The target is a TetR/AcrR family transcriptional regulator from Bacillales.

Target sequence: MSLYEKLPSDFLIQFYYEVKKMISKGLVSKNMYYELGLIIASASRRGILMDKPKDFEQHIVHEVLMELSN

Starting antibody Fv, numbered sequentially along each chain: VH: QVQLKESGPGLVQPSQTLSLTCTVSGFSLTDYVVNWVRQATGRGLEWMGGVFLFGVTLYNSALKSRLTITRDTSKSQVFLKMHSLQSEDTATYYCARSGDVESDSFPPGDAWGQGTTVTVSS VL: DIQMTQSPASLSASLGETVTIECRASEDIDNALAWYQQKPGKSPQLLIYNADSLETGVPSRFSGSGSGTQYSLKINSLQSEDVASYFCQHYYRVTMTFGGGTKLELK

All structures and binding changes here are computed predictions, not measurements.

## Trial 1: Two light-chain loops

Problem: Light Ala32 goes to Tyr and light Val94 to Thr. The starting design, our first parent sequence, has no reliable pose from which to read contacts. Is predicted binding enhanced?

Solution: No, predicted binding is diminished, and the parent stays. The variant cannot be placed reliably either, so contacts offer no explanation.

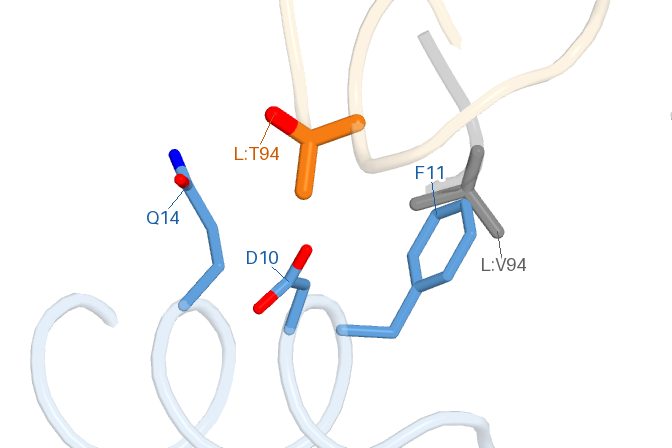
Light Val94 to Thr, with the old binder laid onto the new pose, shows the old side chain in gray, the new in orange and target Asp10, Phe11 and Gln14 in blue. Throughout, dashed lines are the polar contacts of just the one model drawn; the text goes by what most predictions agree on, which may be fewer bonds.

## Trial 2: Hydrophobic swaps in CDR-H2

Problem: Heavy Phe54 goes to Leu and heavy Val56 to Ile, both with unknown contacts. Would weaker binding be expected?

Solution: Yes, weaker binding is predicted, and both swaps are dropped. Reshaping these hydrophobic side chains leaves the pose unresolved.

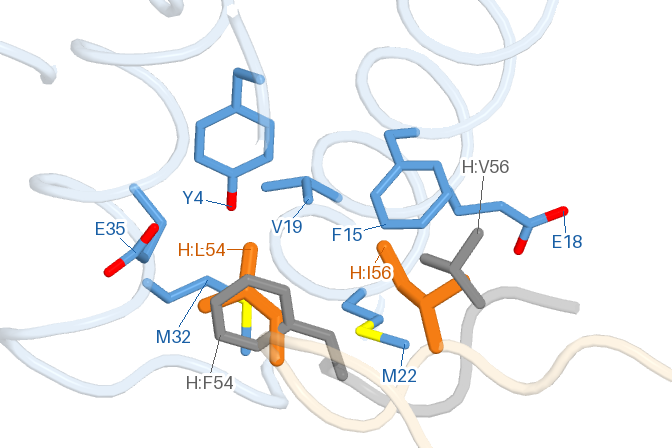
Heavy Phe54 to Leu and Val56 to Ile appear with target Phe15, Glu18, Met32 and Glu35.

## Trial 3: CDR-H3 with the light chain

Problem: Heavy Val101 to Arg and Pro107 to Leu join light Ala32 to Tyr and Val94 to Thr. The old contacts are unknown. Could these swaps tighten the modelled hold?

Solution: Yes, a far tighter hold is predicted, and this becomes the parent sequence. Heavy Arg101 forms a salt bridge with target Glu35, while heavy Leu107 finds no consistent partner. Light Tyr32 rests against target Pro8. Light Thr94 meets target Asp10 and Phe11, hydrogen-bonding to the aspartate through both backbone and side chain.

The light pair alone loses in trial 1, so the heavy pair makes the difference, perhaps because the new charge pairing anchors the pose.

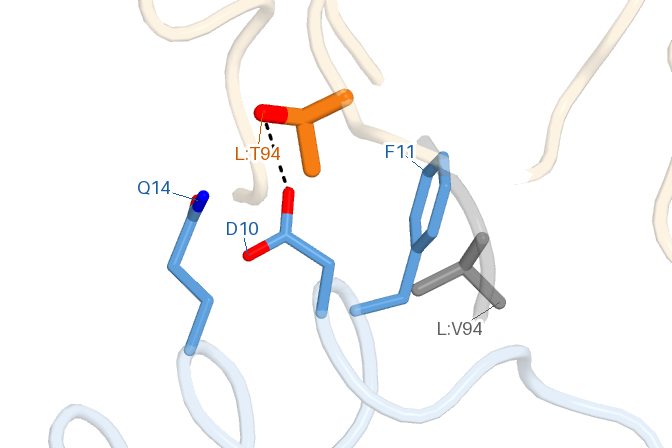
Light Val94 to Thr appears with target Asp10, Phe11 and Gln14, the old binder laid onto the new pose.

## Trial 4: A serine and a tyrosine

Problem: Heavy Ser103, which makes a backbone hydrogen bond to target Lys6, goes to Arg. Light Tyr91, which grazes target Pro8 and Phe11, goes to Leu. Is computed binding enhanced?

Solution: No, predicted binding is greatly diminished, and the parent stays. The pose becomes uncertain. Arginine may be repelled by the lysine, though either swap could be responsible.

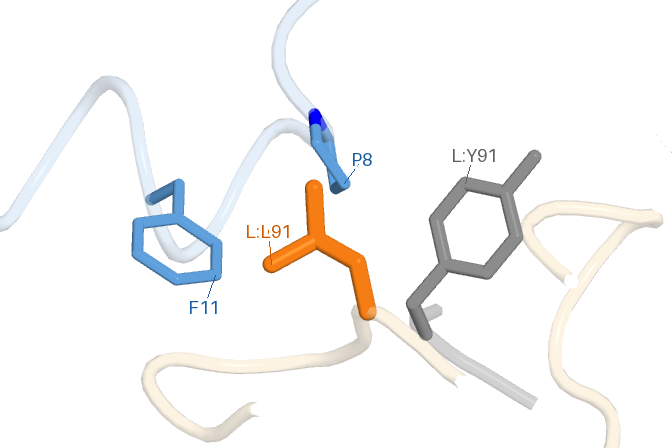
Light Tyr91 to Leu is shown beside target Pro8 and Phe11.

## Trial 5: Across two heavy loops

Problem: The heavy swaps are Phe54 to Tyr, Leu58 to Ala, Tyr59 to His and Arg101 to Thr. Heavy Phe54 touches target Met32 and Glu35, and heavy Leu58 covers target Phe11, Gln14 and Phe15. Heavy Tyr59 has a backbone hydrogen bond to target Gln14, and the arginine supplies the salt bridge. Would poorer binding be predicted?

Solution: Yes, much poorer binding is expected, so the parent stands. No dependable pose emerges, plausibly because both the positive charge and leucine's hydrophobic bulk are gone.

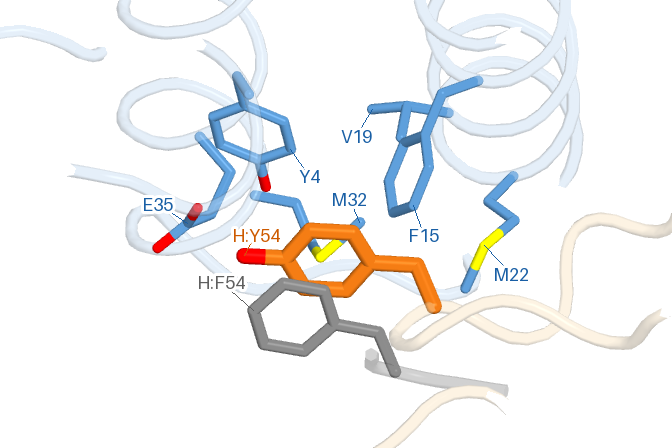
Heavy Phe54 to Tyr is laid onto the parent's pose near target Met32 and Glu35.

## Trial 6: Serine in, serine out

Problem: Heavy Val56, lying against target Phe15 and Glu18, goes to Ser. Heavy Ser103, hydrogen-bonded to target Lys6, goes to Tyr. Could the predicted hold tighten?

Solution: No, the modelled hold is far looser, and neither swap is kept. With no clear pose, one can only infer that serine covers the target's ring poorly or that tyrosine crowds the lysine.

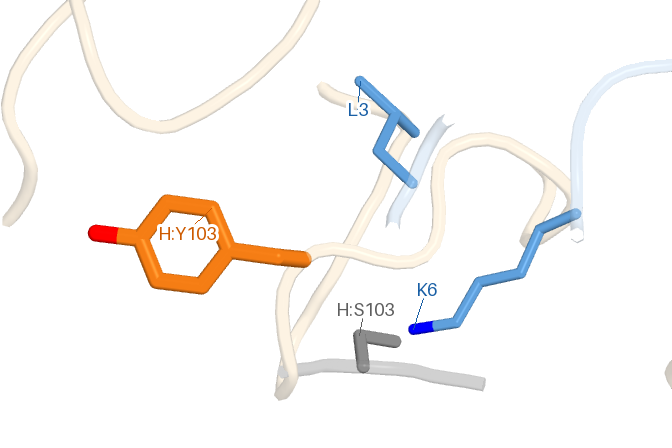
Heavy Ser103 to Tyr is overlaid on the parent's pose beside target Leu3 and Lys6.

## Trial 7: Aromatic positions

Problem: The swaps are heavy Tyr59 to Trp and Phe106 to Pro, with light Tyr32 to Phe and Tyr91 to Arg. Heavy Tyr59 bonds to target Gln14, and heavy Phe106 lies against target Leu7, Pro8 and Phe11. Both light tyrosines touch that same patch, Tyr91 only faintly. Does this enhance predicted binding?

Solution: No, computed binding is sharply diminished, and the parent remains. The variant has no trustworthy placement. Proline removes an aromatic surface and restricts the loop, while arginine brings charge near a nonpolar patch; either could be costly.

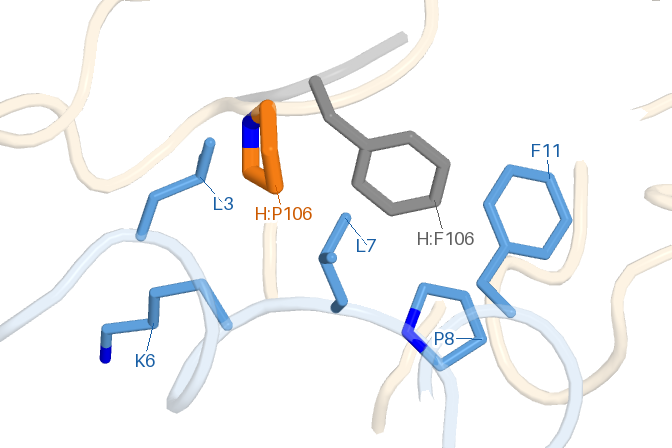
Heavy Phe106 to Pro appears with target Leu7, Pro8 and Phe11.

## Trial 8: Shape and charge

Problem: Heavy Phe52 to Ile and Val56 to Leu alter residues touching target Phe15, the valine also meeting target Glu18. Heavy Asp104, which brushes target Lys6, goes to Gln, and light Tyr32, on target Pro8, goes to Glu. Would this variant be expected to bind less well than the parent sequence?

Solution: Yes, far weaker binding is predicted, and the swaps are discarded. The new contacts are unresolved. Losing rings that pack against phenylalanine and proline is one possible cause.

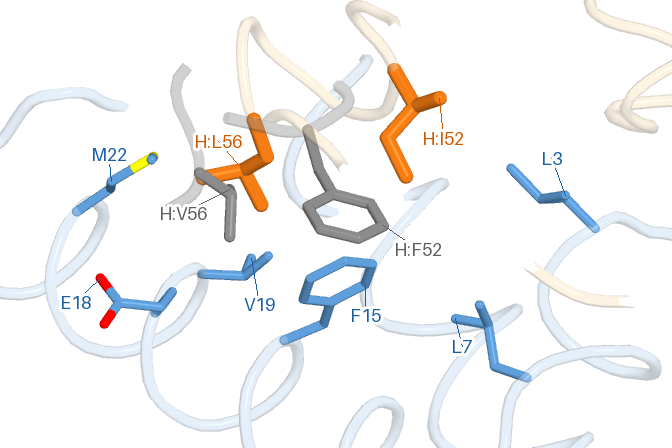
Heavy Val56 to Leu and Phe52 to Ile appear with target Phe15, Glu18 and Val19.

## Trial 9: A pair of asparagines

Problem: Heavy Leu58 and light Tyr91 both go to Asn. The leucine covers target Phe11, Gln14 and Phe15, and the tyrosine skims target Pro8 and Phe11. Could this give a tighter modelled hold?

Solution: No, a much looser hold is predicted, and the parent stays. The pose is doubtful, but polar amides probably suit this aromatic stretch of helix poorly.

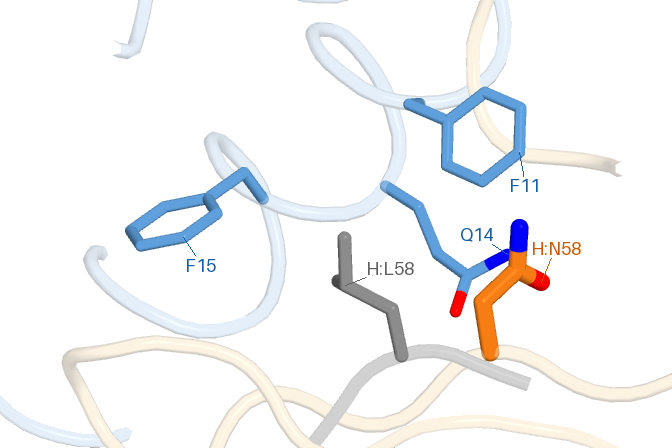
Heavy Leu58 to Asn is laid onto the parent's pose by target Phe11, Gln14 and Phe15.

## Trial 10: Leucines out and in

Problem: Heavy Leu53, on target Leu3, goes to Gln, and heavy Leu58, on that aromatic stretch, to Ser. Light Tyr32, on target Pro8, goes to Leu, and light Arg93, grazing target Asp10 and Phe11, to Lys. Is computed binding enhanced?

Solution: No, predicted binding falls steeply, and nothing is carried forward. No firm pose is found. Turning two packing leucines polar may leave hydrophobic target surface uncovered, although no swap is isolated.

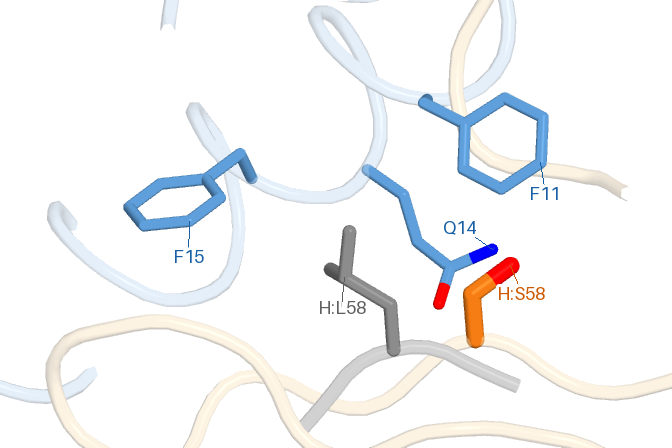
Heavy Leu58 to Ser is overlaid on the parent's pose with target Phe11, Gln14 and Phe15.

## Trial 11: Branching and length

Problem: The swaps are heavy Leu58 to Ile, Ser103 to Gly and Asp104 to Glu, plus light Tyr32 to Leu. The leucine covers the target's aromatic stretch, the serine bonds to target Lys6, the aspartate brushes that lysine, and the tyrosine meets target Pro8. Is weaker binding predicted?

Solution: Yes, far weaker binding is expected, so the parent stands. Contacts cannot be assigned. Isoleucine's branching may fit less well, glycine may loosen the loop, or the tyrosine ring may be missed.

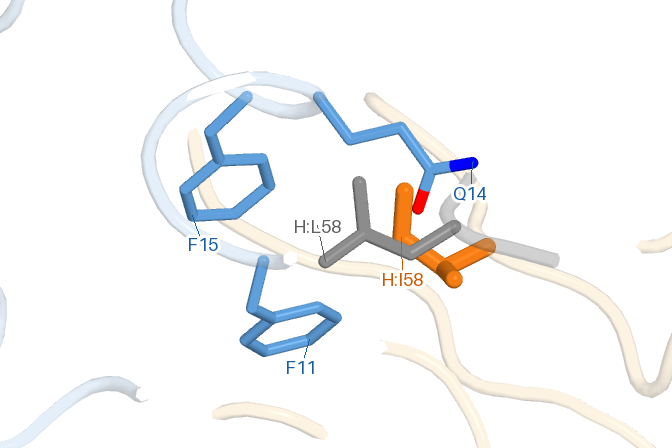
Heavy Leu58 to Ile is shown with target Phe11, Gln14 and Phe15.

## Trial 12: Rings and an arginine

Problem: Heavy Phe52, on target Phe15, goes to Tyr; heavy Phe54, on target Met32 and Glu35, to Leu; and heavy Arg101, paired with that glutamate, to Ser. Light Tyr92, just reaching target Pro8 and Asp10, goes to Phe. Could the predicted grip tighten?

Solution: No, the modelled grip is far looser, and the parent remains. As in trial 5, the pose becomes unreliable when the arginine goes, suggesting that its salt bridge matters.

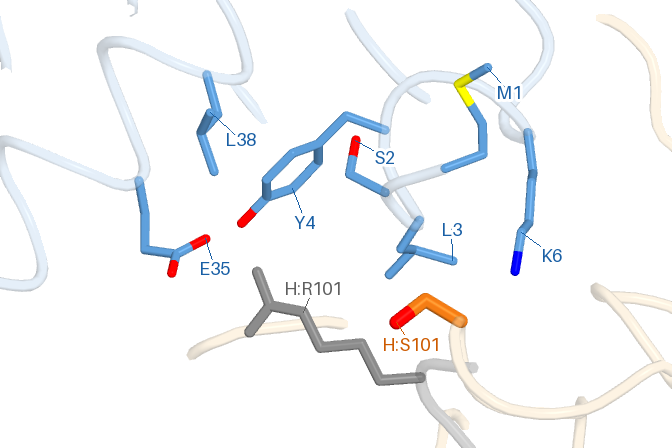
Heavy Arg101 to Ser is laid onto the parent's pose near target Leu3, Glu35 and Leu38.

## Trial 13: Smaller side chains

Problem: Heavy Phe54, against target Met32 and Glu35, goes to Leu. Heavy Ser98, with no regular target contact, goes to Gly. Is computed binding enhanced?

Solution: Yes, predicted binding is greatly enhanced, making this the parent sequence. Heavy Leu54 keeps only the contact with target Glu35, and heavy Gly98 gains none, so their contacts do not explain the result. Glycine may let CDR-H3 settle differently: heavy Leu107 now lies on target Leu7 and Phe11, and heavy Arg101 and Phe106 reach target Leu3. Neither swap is tested alone.

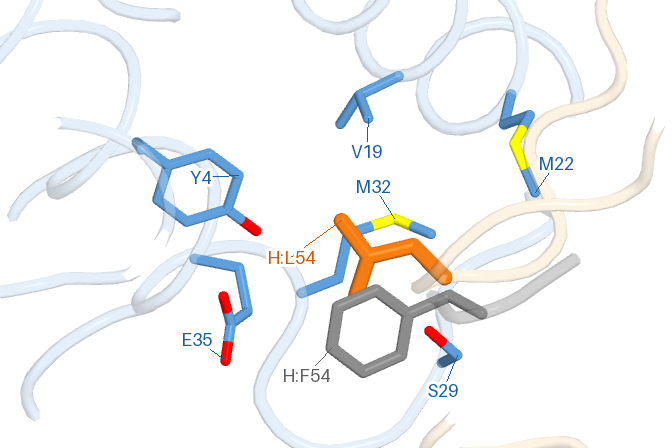
Heavy Phe54 to Leu appears with target Tyr4, Met32 and Glu35.

## Trial 14: Leucine to phenylalanine

Problem: Heavy Leu54, on target Glu35, returns to Phe. Heavy Leu107, on target Leu7 and Phe11, also goes to Phe. Would poorer binding be expected?

Solution: Yes, poorer binding is predicted, and both leucines stay. Heavy Phe54 adds target Met32 again and heavy Phe107 keeps the leucine's partners, but heavy Phe52 loses touch with target Phe11. The extra bulk may disturb neighbouring packing.

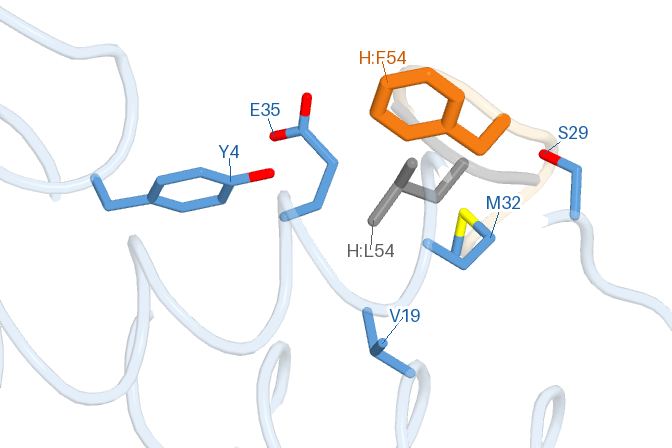
Heavy Leu54 to Phe is shown beside target Val19, Met32 and Glu35.

## Trial 15: Around target Lys6

Problem: Heavy Ser103, now only brushing target Lys6, goes to Gln. Light Tyr32, which hydrogen-bonds to that lysine's backbone and rests on target Pro8, goes to Val. Could the modelled hold tighten?

Solution: No, a far looser hold is predicted, and the parent stays. The pose is uncertain, but valine has neither tyrosine's ring nor its hydroxyl, which may account for part of the loss.

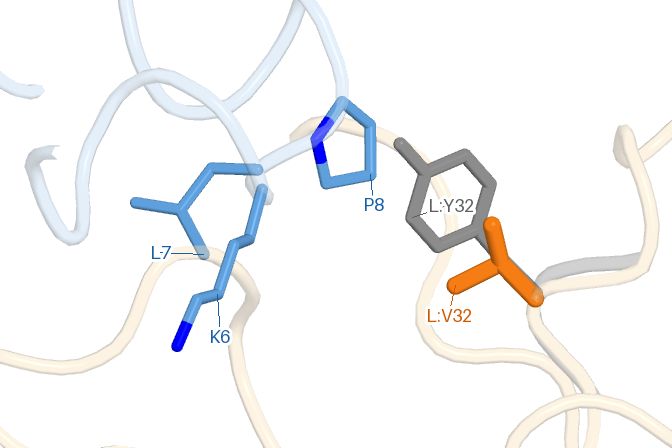
Light Tyr32 to Val is overlaid on the parent's pose with target Lys6, Leu7 and Pro8.

## Trial 16: Charges on both chains

Problem: Heavy Arg101, which touches target Leu3 and pairs with target Glu35, goes to Glu. Heavy Phe106, on target Leu3 and Leu7, goes to Leu. Light Tyr32, at target Lys6 and Pro8, goes to Arg. Light Thr94, bonded to target Asp10 and touching target Phe11 and Gln14, goes to Val. Is predicted binding enhanced?

Solution: No, computed binding is greatly diminished, and the swaps are dropped. No credible pose remains. Repulsion between the two glutamates is one likely cause among several.

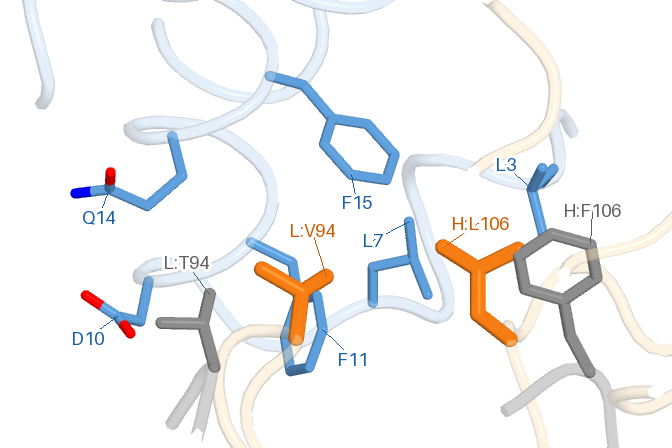
Light Thr94 to Val and heavy Phe106 to Leu are laid onto the parent's pose by target Leu3, Leu7, Asp10 and Phe11.

## Trial 17: A methyl and a hydroxyl

Problem: Heavy Val56, on target Phe15 and Glu18, goes to Ile. Heavy Phe106, on target Leu3 and Leu7, goes to Tyr. Would weaker binding be expected?

Solution: No, better binding is predicted, and both swaps are kept. Each retains its partners, and heavy Ile56 also reaches target Val19. Heavy Leu53 gains target Tyr4 and Phe15, while light Thr94 loses its packing against target Asp10 but keeps the backbone hydrogen bond. Broader hydrophobic contact probably helps, though the swaps cannot be credited separately.

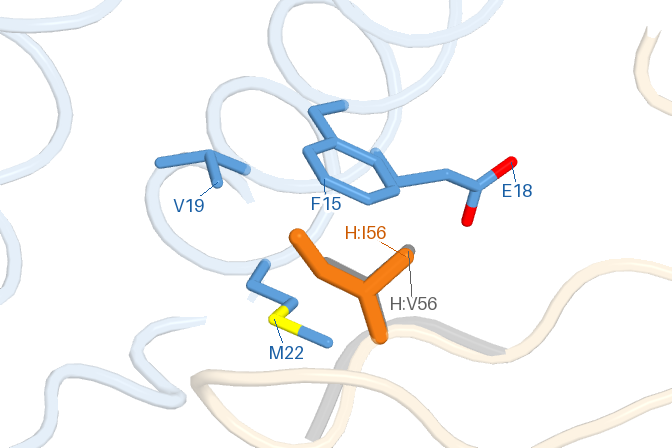
Heavy Val56 to Ile appears with target Phe15, Glu18, Val19 and Met22.

## What this target wants

The best design comes from trial 17, with a confidently modelled interface and far better predicted binding than the start. It carries heavy Phe54 to Leu, Val56 to Ile, Ser98 to Gly, Val101 to Arg, Phe106 to Tyr and Pro107 to Leu, plus light Ala32 to Tyr and Val94 to Thr.

Final sequence: VH: QVQLKESGPGLVQPSQTLSLTCTVSGFSLTDYVVNWVRQATGRGLEWMGGVFLLGITLYNSALKSRLTITRDTSKSQVFLKMHSLQSEDTATYYCARGGDRESDSYLPGDAWGQGTTVTVSS VL: DIQMTQSPASLSASLGETVTIECRASEDIDNYLAWYQQKPGKSPQLLIYNADSLETGVPSRFSGSGSGTQYSLKINSLQSEDVASYFCQHYYRTTMTFGGGTKLELK

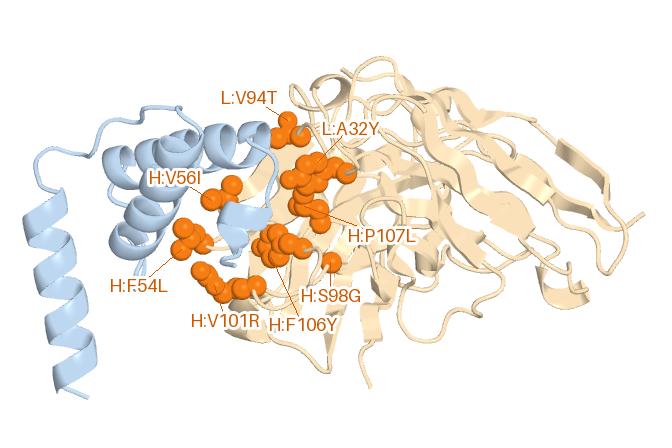
The final complex shows the target in pale blue, the binder in pale orange and side chains changed from the start as orange spheres.

The predictions favor hydrophobic cover for target Leu3, Leu7, Phe11, Phe15 and Val19, supplied by aromatic heavy Phe52 and Tyr106, aliphatic heavy Leu53, Ile56, Leu58 and Leu107, and light Met96. Around this patch they favor polar partners: positive heavy Arg101 for target Glu35, small heavy Ser103 for target Lys6, and light Thr94 for target Asp10, which light Arg93 also touches. Light Tyr32 offers a hydrogen bond to the backbone of target Lys6 and a ring for target Leu7 and Pro8.

They disfavor variants that remove the arginine's charge at heavy 101, put polar residues at heavy 53, 56 or 58, enlarge heavy Ser103, replace light Tyr32, or place phenylalanine at both heavy 54 and 107. These lessons are inferred from grouped swaps and depend on context: heavy Leu54 and Ile56 lose in the starting design, yet the predictions favor variants carrying them alongside heavy Gly98 and the surrounding polar contacts.